Client: My target is a YlqD family protein from Bacillota, possibly just one domain of it: MTLHNCSEIEAELEELRREIEVVTELSKKTIYENARIPVSQYEWSERNNSYLERHHKAMARVAELEILKRERQNKSMMLETFIKGIGTRPLIMEEFEDKLWAVAVETVKVMQDGRLMFRFKDGTEIEGSL

The starting nanobody is: DVQLQESGGGSVQAGGSLTLSCTASGLISDYNANGWYRQAPGKERELIATIIDEDLILYKDSVQGRFIITRDNTGDNTKSTVTLQMNRLKPEDTAVYYCNTYDFDTLRETWGQGTRVTVSS

Predicted complex (target, then binder):
């Protein structure tokens, strides 16, 4: 069973890392320009505070996404264990429903190509194939 | 935290020379800018010389050719000394001189306490 769960998170993380890099380059450019054309202490502070705000915002979102990524990875691990349990012995319907409740899965959908979609009670969806 | 301490200030006659030194203590990023600023009485602080990253050096036009900034990084980032050699000093160079470090990984500035330079006519 292979579970796929983080591609959208990874895409946003890559974009945020690019934003951090851009802000760093802007701060370097501002120092280069200040050496040639004097800026006031106030103007310097306003520019640097703008860069600090963008940097902080991006770093905070990265931290948030790393937590979300870890949570999805944990759910995938629980599902792998659950799926292994199903495949090793017969279950009656009641026992199957109890096991779904134990991992906080709300529904399981079987796709036309044999893939499974697991919907958790918090709305997270994780797709897997046998 | 990084701490910066300047030294080498004092009084000198016009045409003379002084060497300012800035010693950093604490952990410093490999990606930084080290600069010298000055603030004359009644004026705003201004950047006069900077070393960016490993080897890009920039000077304000008013000090170009008279001032020389150098950096000696012994080992990795545990000790750093930045020097400003000031030659052919003019009364207009009278100011408090500050060293500065700007960390490009955190966007944090750190300032020294300043060292006074007085140039008599």
């Amino acid at each position: 069973m292979t579970l796929h769960n983080c591609s959208e998170i990874e895409a946003e993380l890559e974009e945020l890392r690019r934003e951090i890099e851009v802000v760093t380059e802007l701060s370097k450019k501002t120092i280069y320009e200040n050496a040639r054309i004097p800026v006031s202490q106030y103007e310097w502070s306003e520019r640097n505070n703008s860069y600090l705000e963008r940097h902080h915002k991006a770093m905070a979102r990265v931290a948030e996404l790393e937590i979300l990524k870890r949570e999805r990875q944990n759910k995938s691990m629980m599902l792998e264990t659950f799926i292994k349990g199903i495949g090793t012995r017969p279950l009656i319907m009641e026992e199957f429903e109890d096991k779904l409740w134990a991992v906080a899965v709300e529904t399981v959908k079987v796709m036309q190509d044999g893939r499974l979609m697991f919907r958790f009670k918090d709305g997270t969806e994780i797709e897997g194939s046998l | 935290d990084v701490q910066l301490q300047e030294s080498g200030g004092g009084s000198v006659q016009a045409g003379g020379s002084l060497t300012l030194s800035c010693t950093a203590s604490g952990l410093i990023s490999d990606y930084n800018a080290n600069g010298w600023y000055r603030q004359a009485p009644g004026k705003e602080r201004e950047l006069i010389a900077t070393i960016i990253d490993e080897d890009l050096i920039l000077y304000k036009d008013s000090v170009q050719g008279r001032f020389i900034i150098t950096r000696d990084n012994t080992g990795d980032n545990t000790k750093s000394t930045v020097t400003l050699q000031m030659n052919r000093l003019k009364p207009e160079d009278t100011a408090v001189y500050y060293c500065n470090t700007y960390d490009f990984d955190t966007l944090r500035e750190t300032w020294g306490q300043g060292t006074r330079v007085t140039v008599s006519s």

Where is the site?

Consultant: On a mostly helical surface from target Val23 to His55, including loop residues Ile37 and Pro38. Numbering is sequential along each chain, without an antibody scheme. Nothing here comes from an assay; all structures and binding effects are model predictions.

Client: What is the expected effect of Y31N+L58G+L107F on binding?

Consultant: A large predicted gain, making this the current lead. The starting nanobody has no reliable placement. Now its Phe107 in CDR3 nestles against target Val23, Thr24, Ser27, Tyr51, Leu52 and His55, its Asn31 in CDR1 hydrogen-bonds to target Lys28, and its Gly58 in CDR2 skims target Tyr32, Ala35 and Arg36. An aromatic ring plausibly suits that broad patch, but the three mutations share the credit.

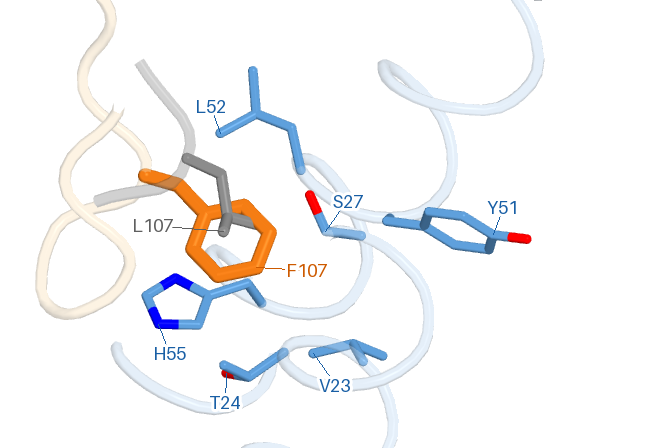
L107F with target Val23, Thr24, Ser27, Tyr51, Leu52 and His55; the old side chain is gray, the new one orange and the target blue. These views use one predicted model apiece and draw its polar contacts as dashes; the text follows the consensus of the predictions, so the two can differ.

Client: Does I52F+F104Y+D105Y hurt binding?

Consultant: Yes, predicted binding suffers badly, with no dependable pose left. In the lead, binder Ile52 rests on target Lys28, Ile31 and Tyr32, binder Phe104 covers target Thr24, Ser27, Lys28 and Ile31, and binder Asp105 grazes target His55. All three grow, so crowding is possible.

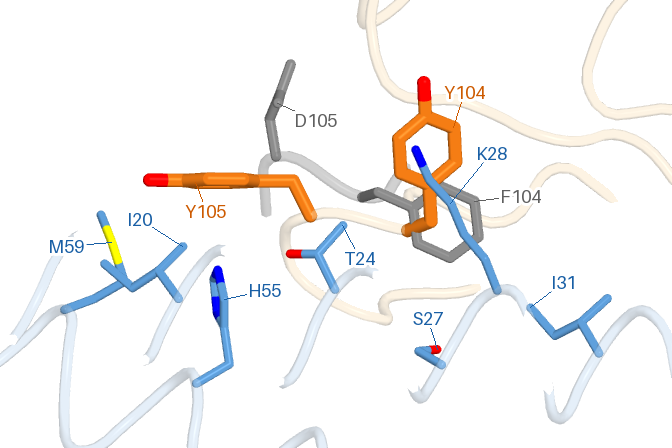
F104Y+D105Y overlaid on the earlier pose, near target residues including Thr24, Lys28, Ile31 and His55.

Client: Tighter or looser after I52Y+D53Y+F107V?

Consultant: Much looser, by prediction, and the placement becomes uncertain. This enlarges binder Ile52, removes binder Asp53's salt bridge to target Lys28, and trades the ring at 107 for a small branched side chain. Any of these could be responsible.

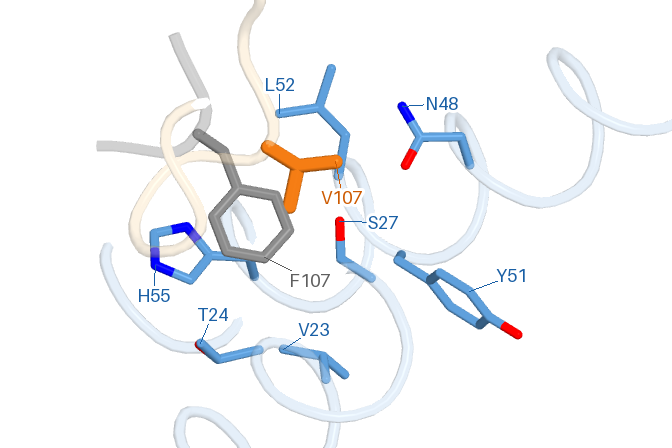
F107V overlaid on the earlier pose, near target residues including Val23, Tyr51, Leu52 and His55.

Client: Would N31L+I57V+G58L bind more weakly than the current lead, or more strongly?

Consultant: Far more weakly, the model suggests, with no settled pose. Leucine's side chain cannot make binder Asn31's hydrogen bond, and the bulky starting residue returns at 58, close to the target. Binder Ile57 only brushes target Tyr32, so trimming it seems a lesser suspect.

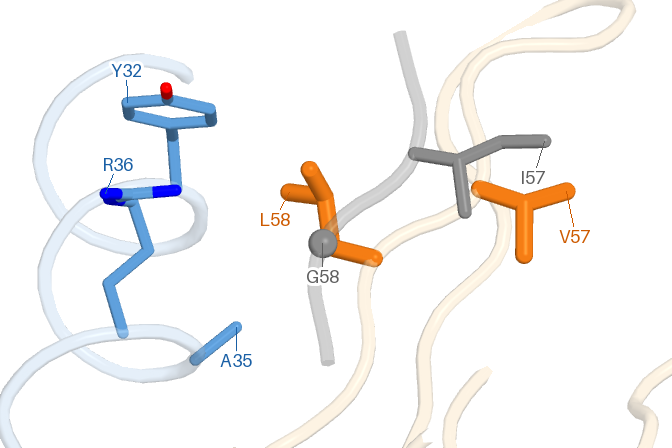
G58L+I57V with target Tyr32, Ala35 and Arg36.

Client: Can F107N be regarded as beneficial?

Consultant: No, it is predicted to be severely detrimental. This mutation alone costs the lead its reliable pose. A small polar amide presumably cannot replace a ring spanning the patch from target Val23 across to Tyr51 and Leu52.

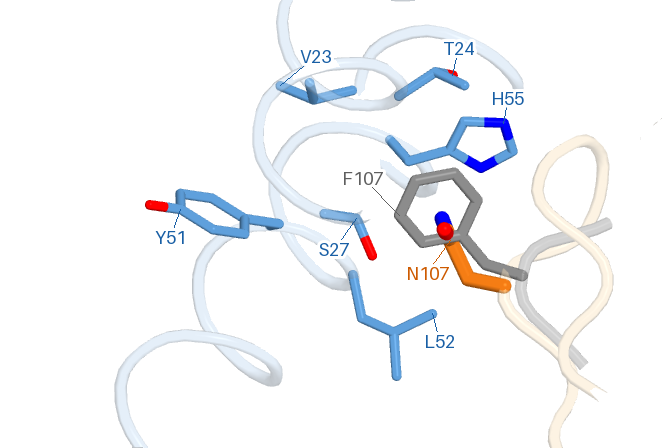
F107N overlaid on the earlier pose, with target Val23, Thr24, Ser27, Tyr51, Leu52 and His55.

Client: What should I expect from Y102F?

Consultant: It is expected to enhance binding, and becomes the current lead. Binder Tyr102, in CDR3, leans on target Ile31 and hydrogen-bonds to target Asn48; phenylalanine keeps only the packing. The contacts don't explain the gain, though the hydroxyl may cost more to pull out of water than its bond repays.

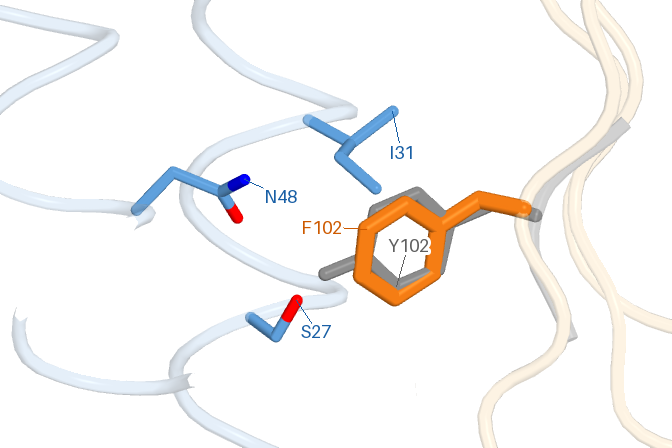
Y102F with target Ser27, Ile31 and Asn48.

Client: Before I order N31M+I52K+F104Y, does it harm binding?

Consultant: Yes, greatly, according to the model, which cannot place it with confidence. The binder loses Asn31's amide, puts a positive charge where Ile52 meets target Lys28, and adds a hydroxyl to the packed Phe104 ring. Their effects cannot be separated.

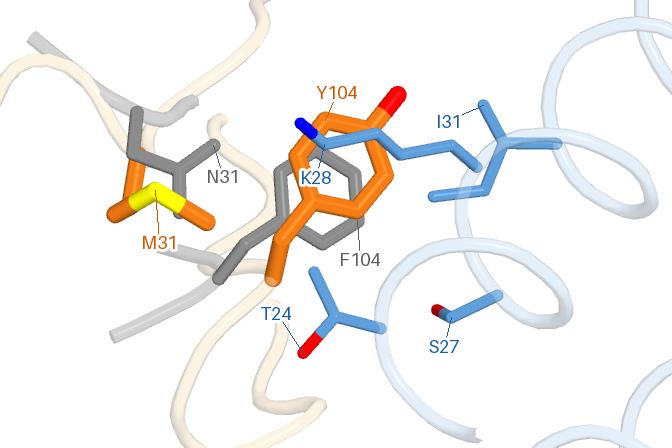
F104Y+N31M overlaid on the earlier pose, with target Thr24, Ser27, Lys28 and Ile31.

Client: Is binding tighter or looser with I52T+D53G+L56N?

Consultant: Far looser in the prediction, with no clear pose. Binder Ile52 and Leu56 both lie against target Tyr32, and polar replacements probably cover that ring poorly. The Asp53 salt bridge goes too.

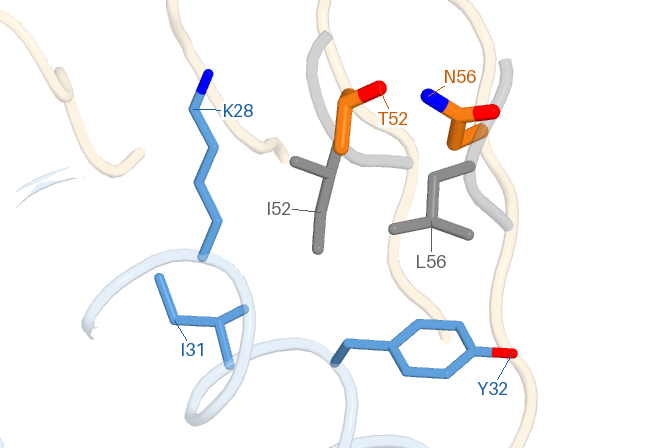
I52T+L56N overlaid on the earlier pose, with target Lys28, Ile31 and Tyr32.

Client: Would T50K+Y59L+E109D be weaker or stronger than the current lead?

Consultant: Most likely much weaker, as the modelled placement becomes unreliable. In the lead, binder Thr50 sits against target Ala35, binder Tyr59 skirts target Ala35 and Arg36, and binder Glu109 has no consistent partner. A long, charged lysine at 50 is a plausible but unproven cause.

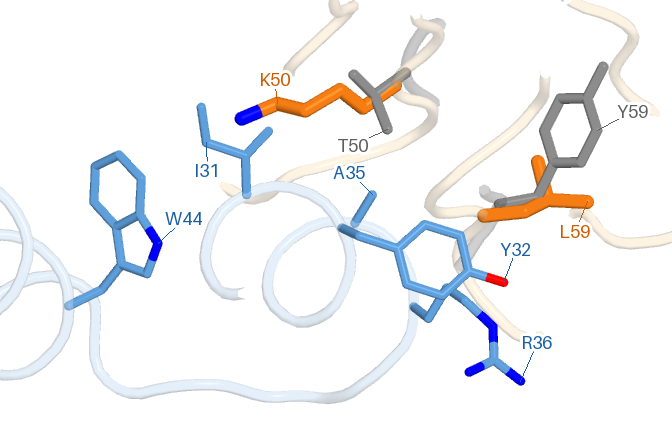
T50K+Y59L overlaid on the earlier pose, with target Ile31, Tyr32, Ala35, Arg36 and Trp44.

Client: Is D53K+L56A+E109W beneficial for engaging the target?

Consultant: No, it is predicted to be about neutral, so the lead stays. Binder Lys53 puts a like charge beside target Lys28 in place of the salt bridge, and binder Asn31 loses its hydrogen bond. However, binder Trp109 gains packing on target Ile31, Trp44 and Asn48, binder Phe102 reaches target Leu52, and binder Ala56 still meets target Tyr32. New packing may offset the polar losses; evidently the salt bridge is not always essential.

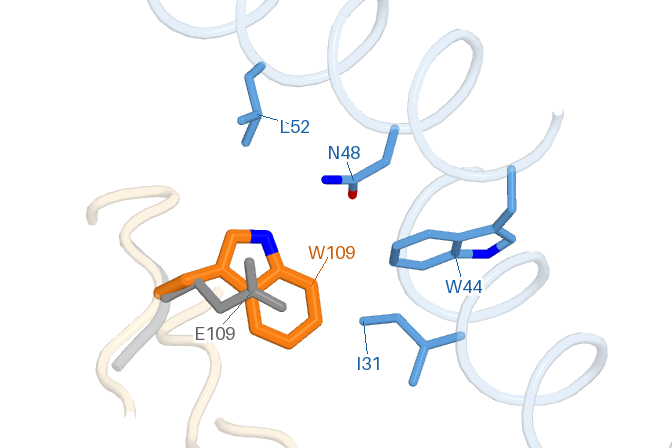
E109W with target Ile31, Trp44, Asn48 and Leu52.

Client: What is the expected effect of T50L?

Consultant: It is expected to diminish binding sharply, leaving no trustworthy pose. Leucine is more hydrophobic than binder Thr50, but also larger, and the space against target Ala35 may be too tight for it.

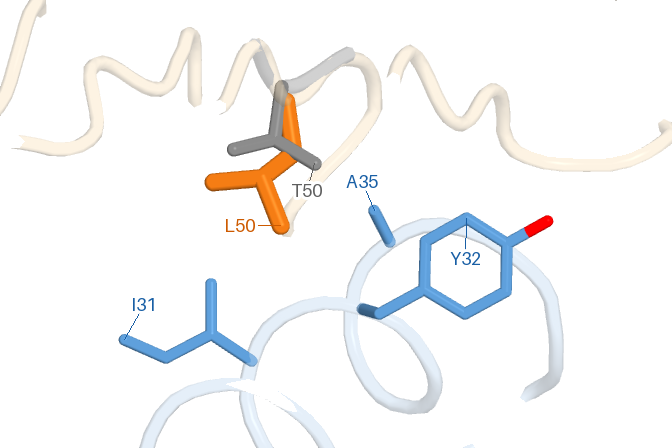
T50L overlaid on the earlier pose, with target Ile31, Tyr32 and Ala35.

Client: Does I52E hurt?

Consultant: Yes, predicted binding falls steeply and the pose is in doubt. Glutamate might seem a partner for target Lys28, but binder Ile52 also covers target Ile31 and Tyr32, where burying a charge is probably costly. Since the larger and polar replacements also fare poorly, albeit alongside other mutations, shape may matter as well as hydrophobicity.

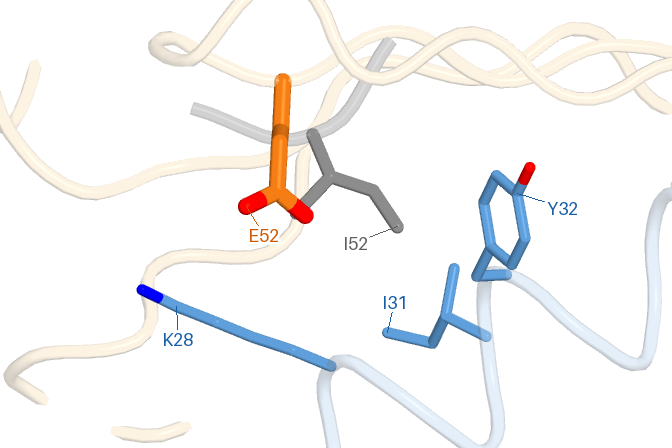
I52E with target Lys28, Ile31 and Tyr32.

Client: Tighter or looser after N31Q+I52Q+F107Q?

Consultant: Much looser, the model says, with no convincing placement. The binder's Asn31 hydrogen-bonding group moves out by one carbon, and the nonpolar anchors Ile52 and Phe107 turn polar. That fits the single mutants at 52 and 107, but reveals little about 31.

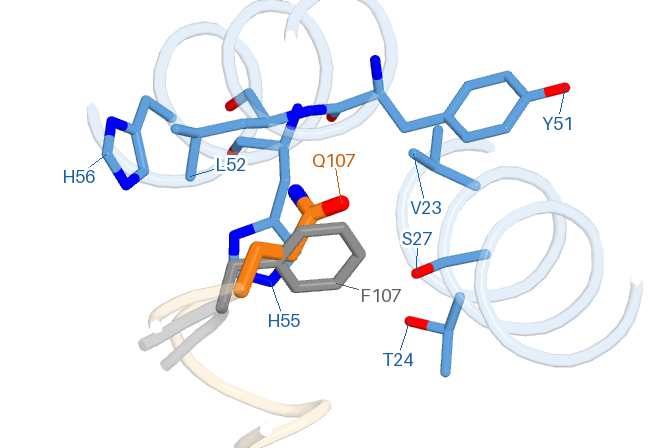
F107Q overlaid on the earlier pose, near target residues including Val23, Tyr51, Leu52 and His55.

Client: Would G58A bind more weakly or more strongly than the current lead?

Consultant: More weakly, by prediction, though it keeps a pose. Where binder Gly58 only skims the surface, alanine presses on target Tyr32 and Arg36, and binder Thr50 picks up target Ile31. The added contacts don't explain the decline. Perhaps the close approach or the backbone shape requires glycine, which would also fit the mutant carrying Leu58.

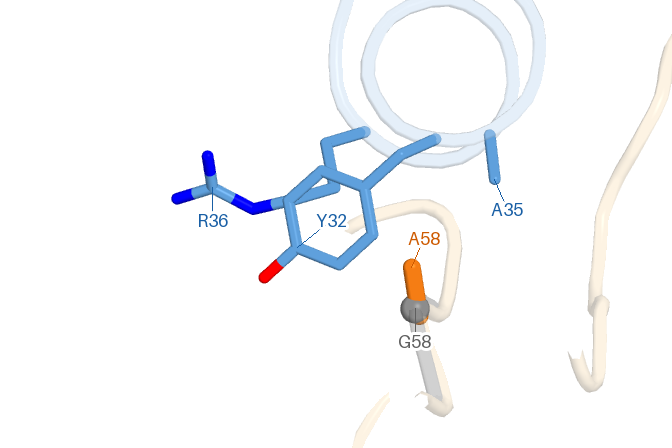
G58A with target Tyr32, Ala35 and Arg36.

Client: Can I57L be counted as beneficial?

Consultant: No, it is predicted to be inconsequential, and is not carried forward. Either side chain at binder position 57 just brushes target Tyr32, so reshaping it probably changes little.

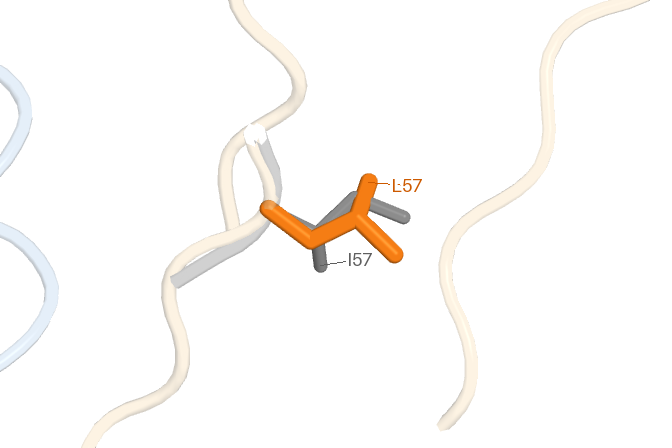
I57L, with no target residue close enough to be drawn.

Client: What is T50P+D53N+D105N expected to do?

Consultant: It is expected to weaken binding greatly, with no secure pose. Proline may distort the backbone where binder Thr50 meets target Ala35. The asparagines remove the binder's negative charges at 53, which pairs with target Lys28, and at 105, near target His55. No single cause is isolated.

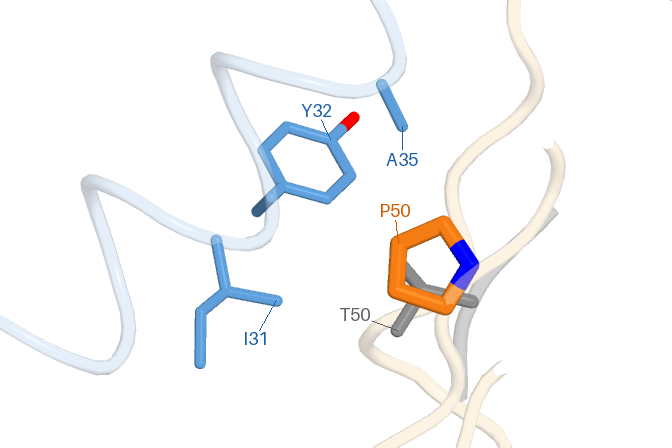
T50P with target Ile31, Tyr32 and Ala35.

Client: Which design is best overall?

Consultant: Y31N+L58G+Y102F+L107F, with a confidently modelled interface and far better predicted binding than the start: DVQLQESGGGSVQAGGSLTLSCTASGLISDNNANGWYRQAPGKERELIATIIDEDLIGYKDSVQGRFIITRDNTGDNTKSTVTLQMNRLKPEDTAVYYCNTFDFDTFRETWGQGTRVTVSS

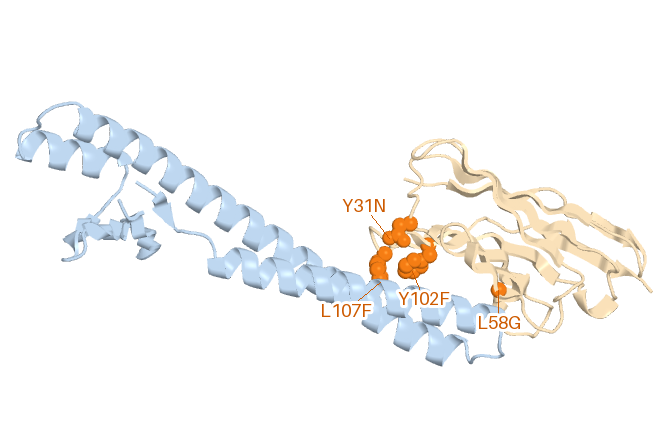
The whole final complex, with the target pale blue, the binder pale orange and side chains that differ from the start as orange spheres.

Client: So what does this target want from a binder?

Consultant: The predictions favor nonpolar cover for its helical face. In CDR3, that means Phe107 on the patch around target Val23, Tyr51 and Leu52, with Phe104 and Phe102 on target Ile31. In CDR2, they favor Ile52 against target Ile31 and Tyr32, compact Thr50 against target Ala35, and glycine at 58.

Binder Asn31 and Asp53 provide polar partners for target Lys28, though packing elsewhere may compensate for their bonds. The framework also takes part, untested by mutation: its Glu44 meets target Gln41, its Leu47 rests on target Asn34 and Ala35, and its Lys60 hydrogen-bonds to the target backbone at Asn34, Ala35 and Ile37.

The predictions argue against a small polar residue at binder position 107, charge at 52, added bulk at 50 or 58, and a hydroxyl on the ring at 102. Positions 56, 57 and 109 look more forgiving, and extra contacts alone do not make a better design.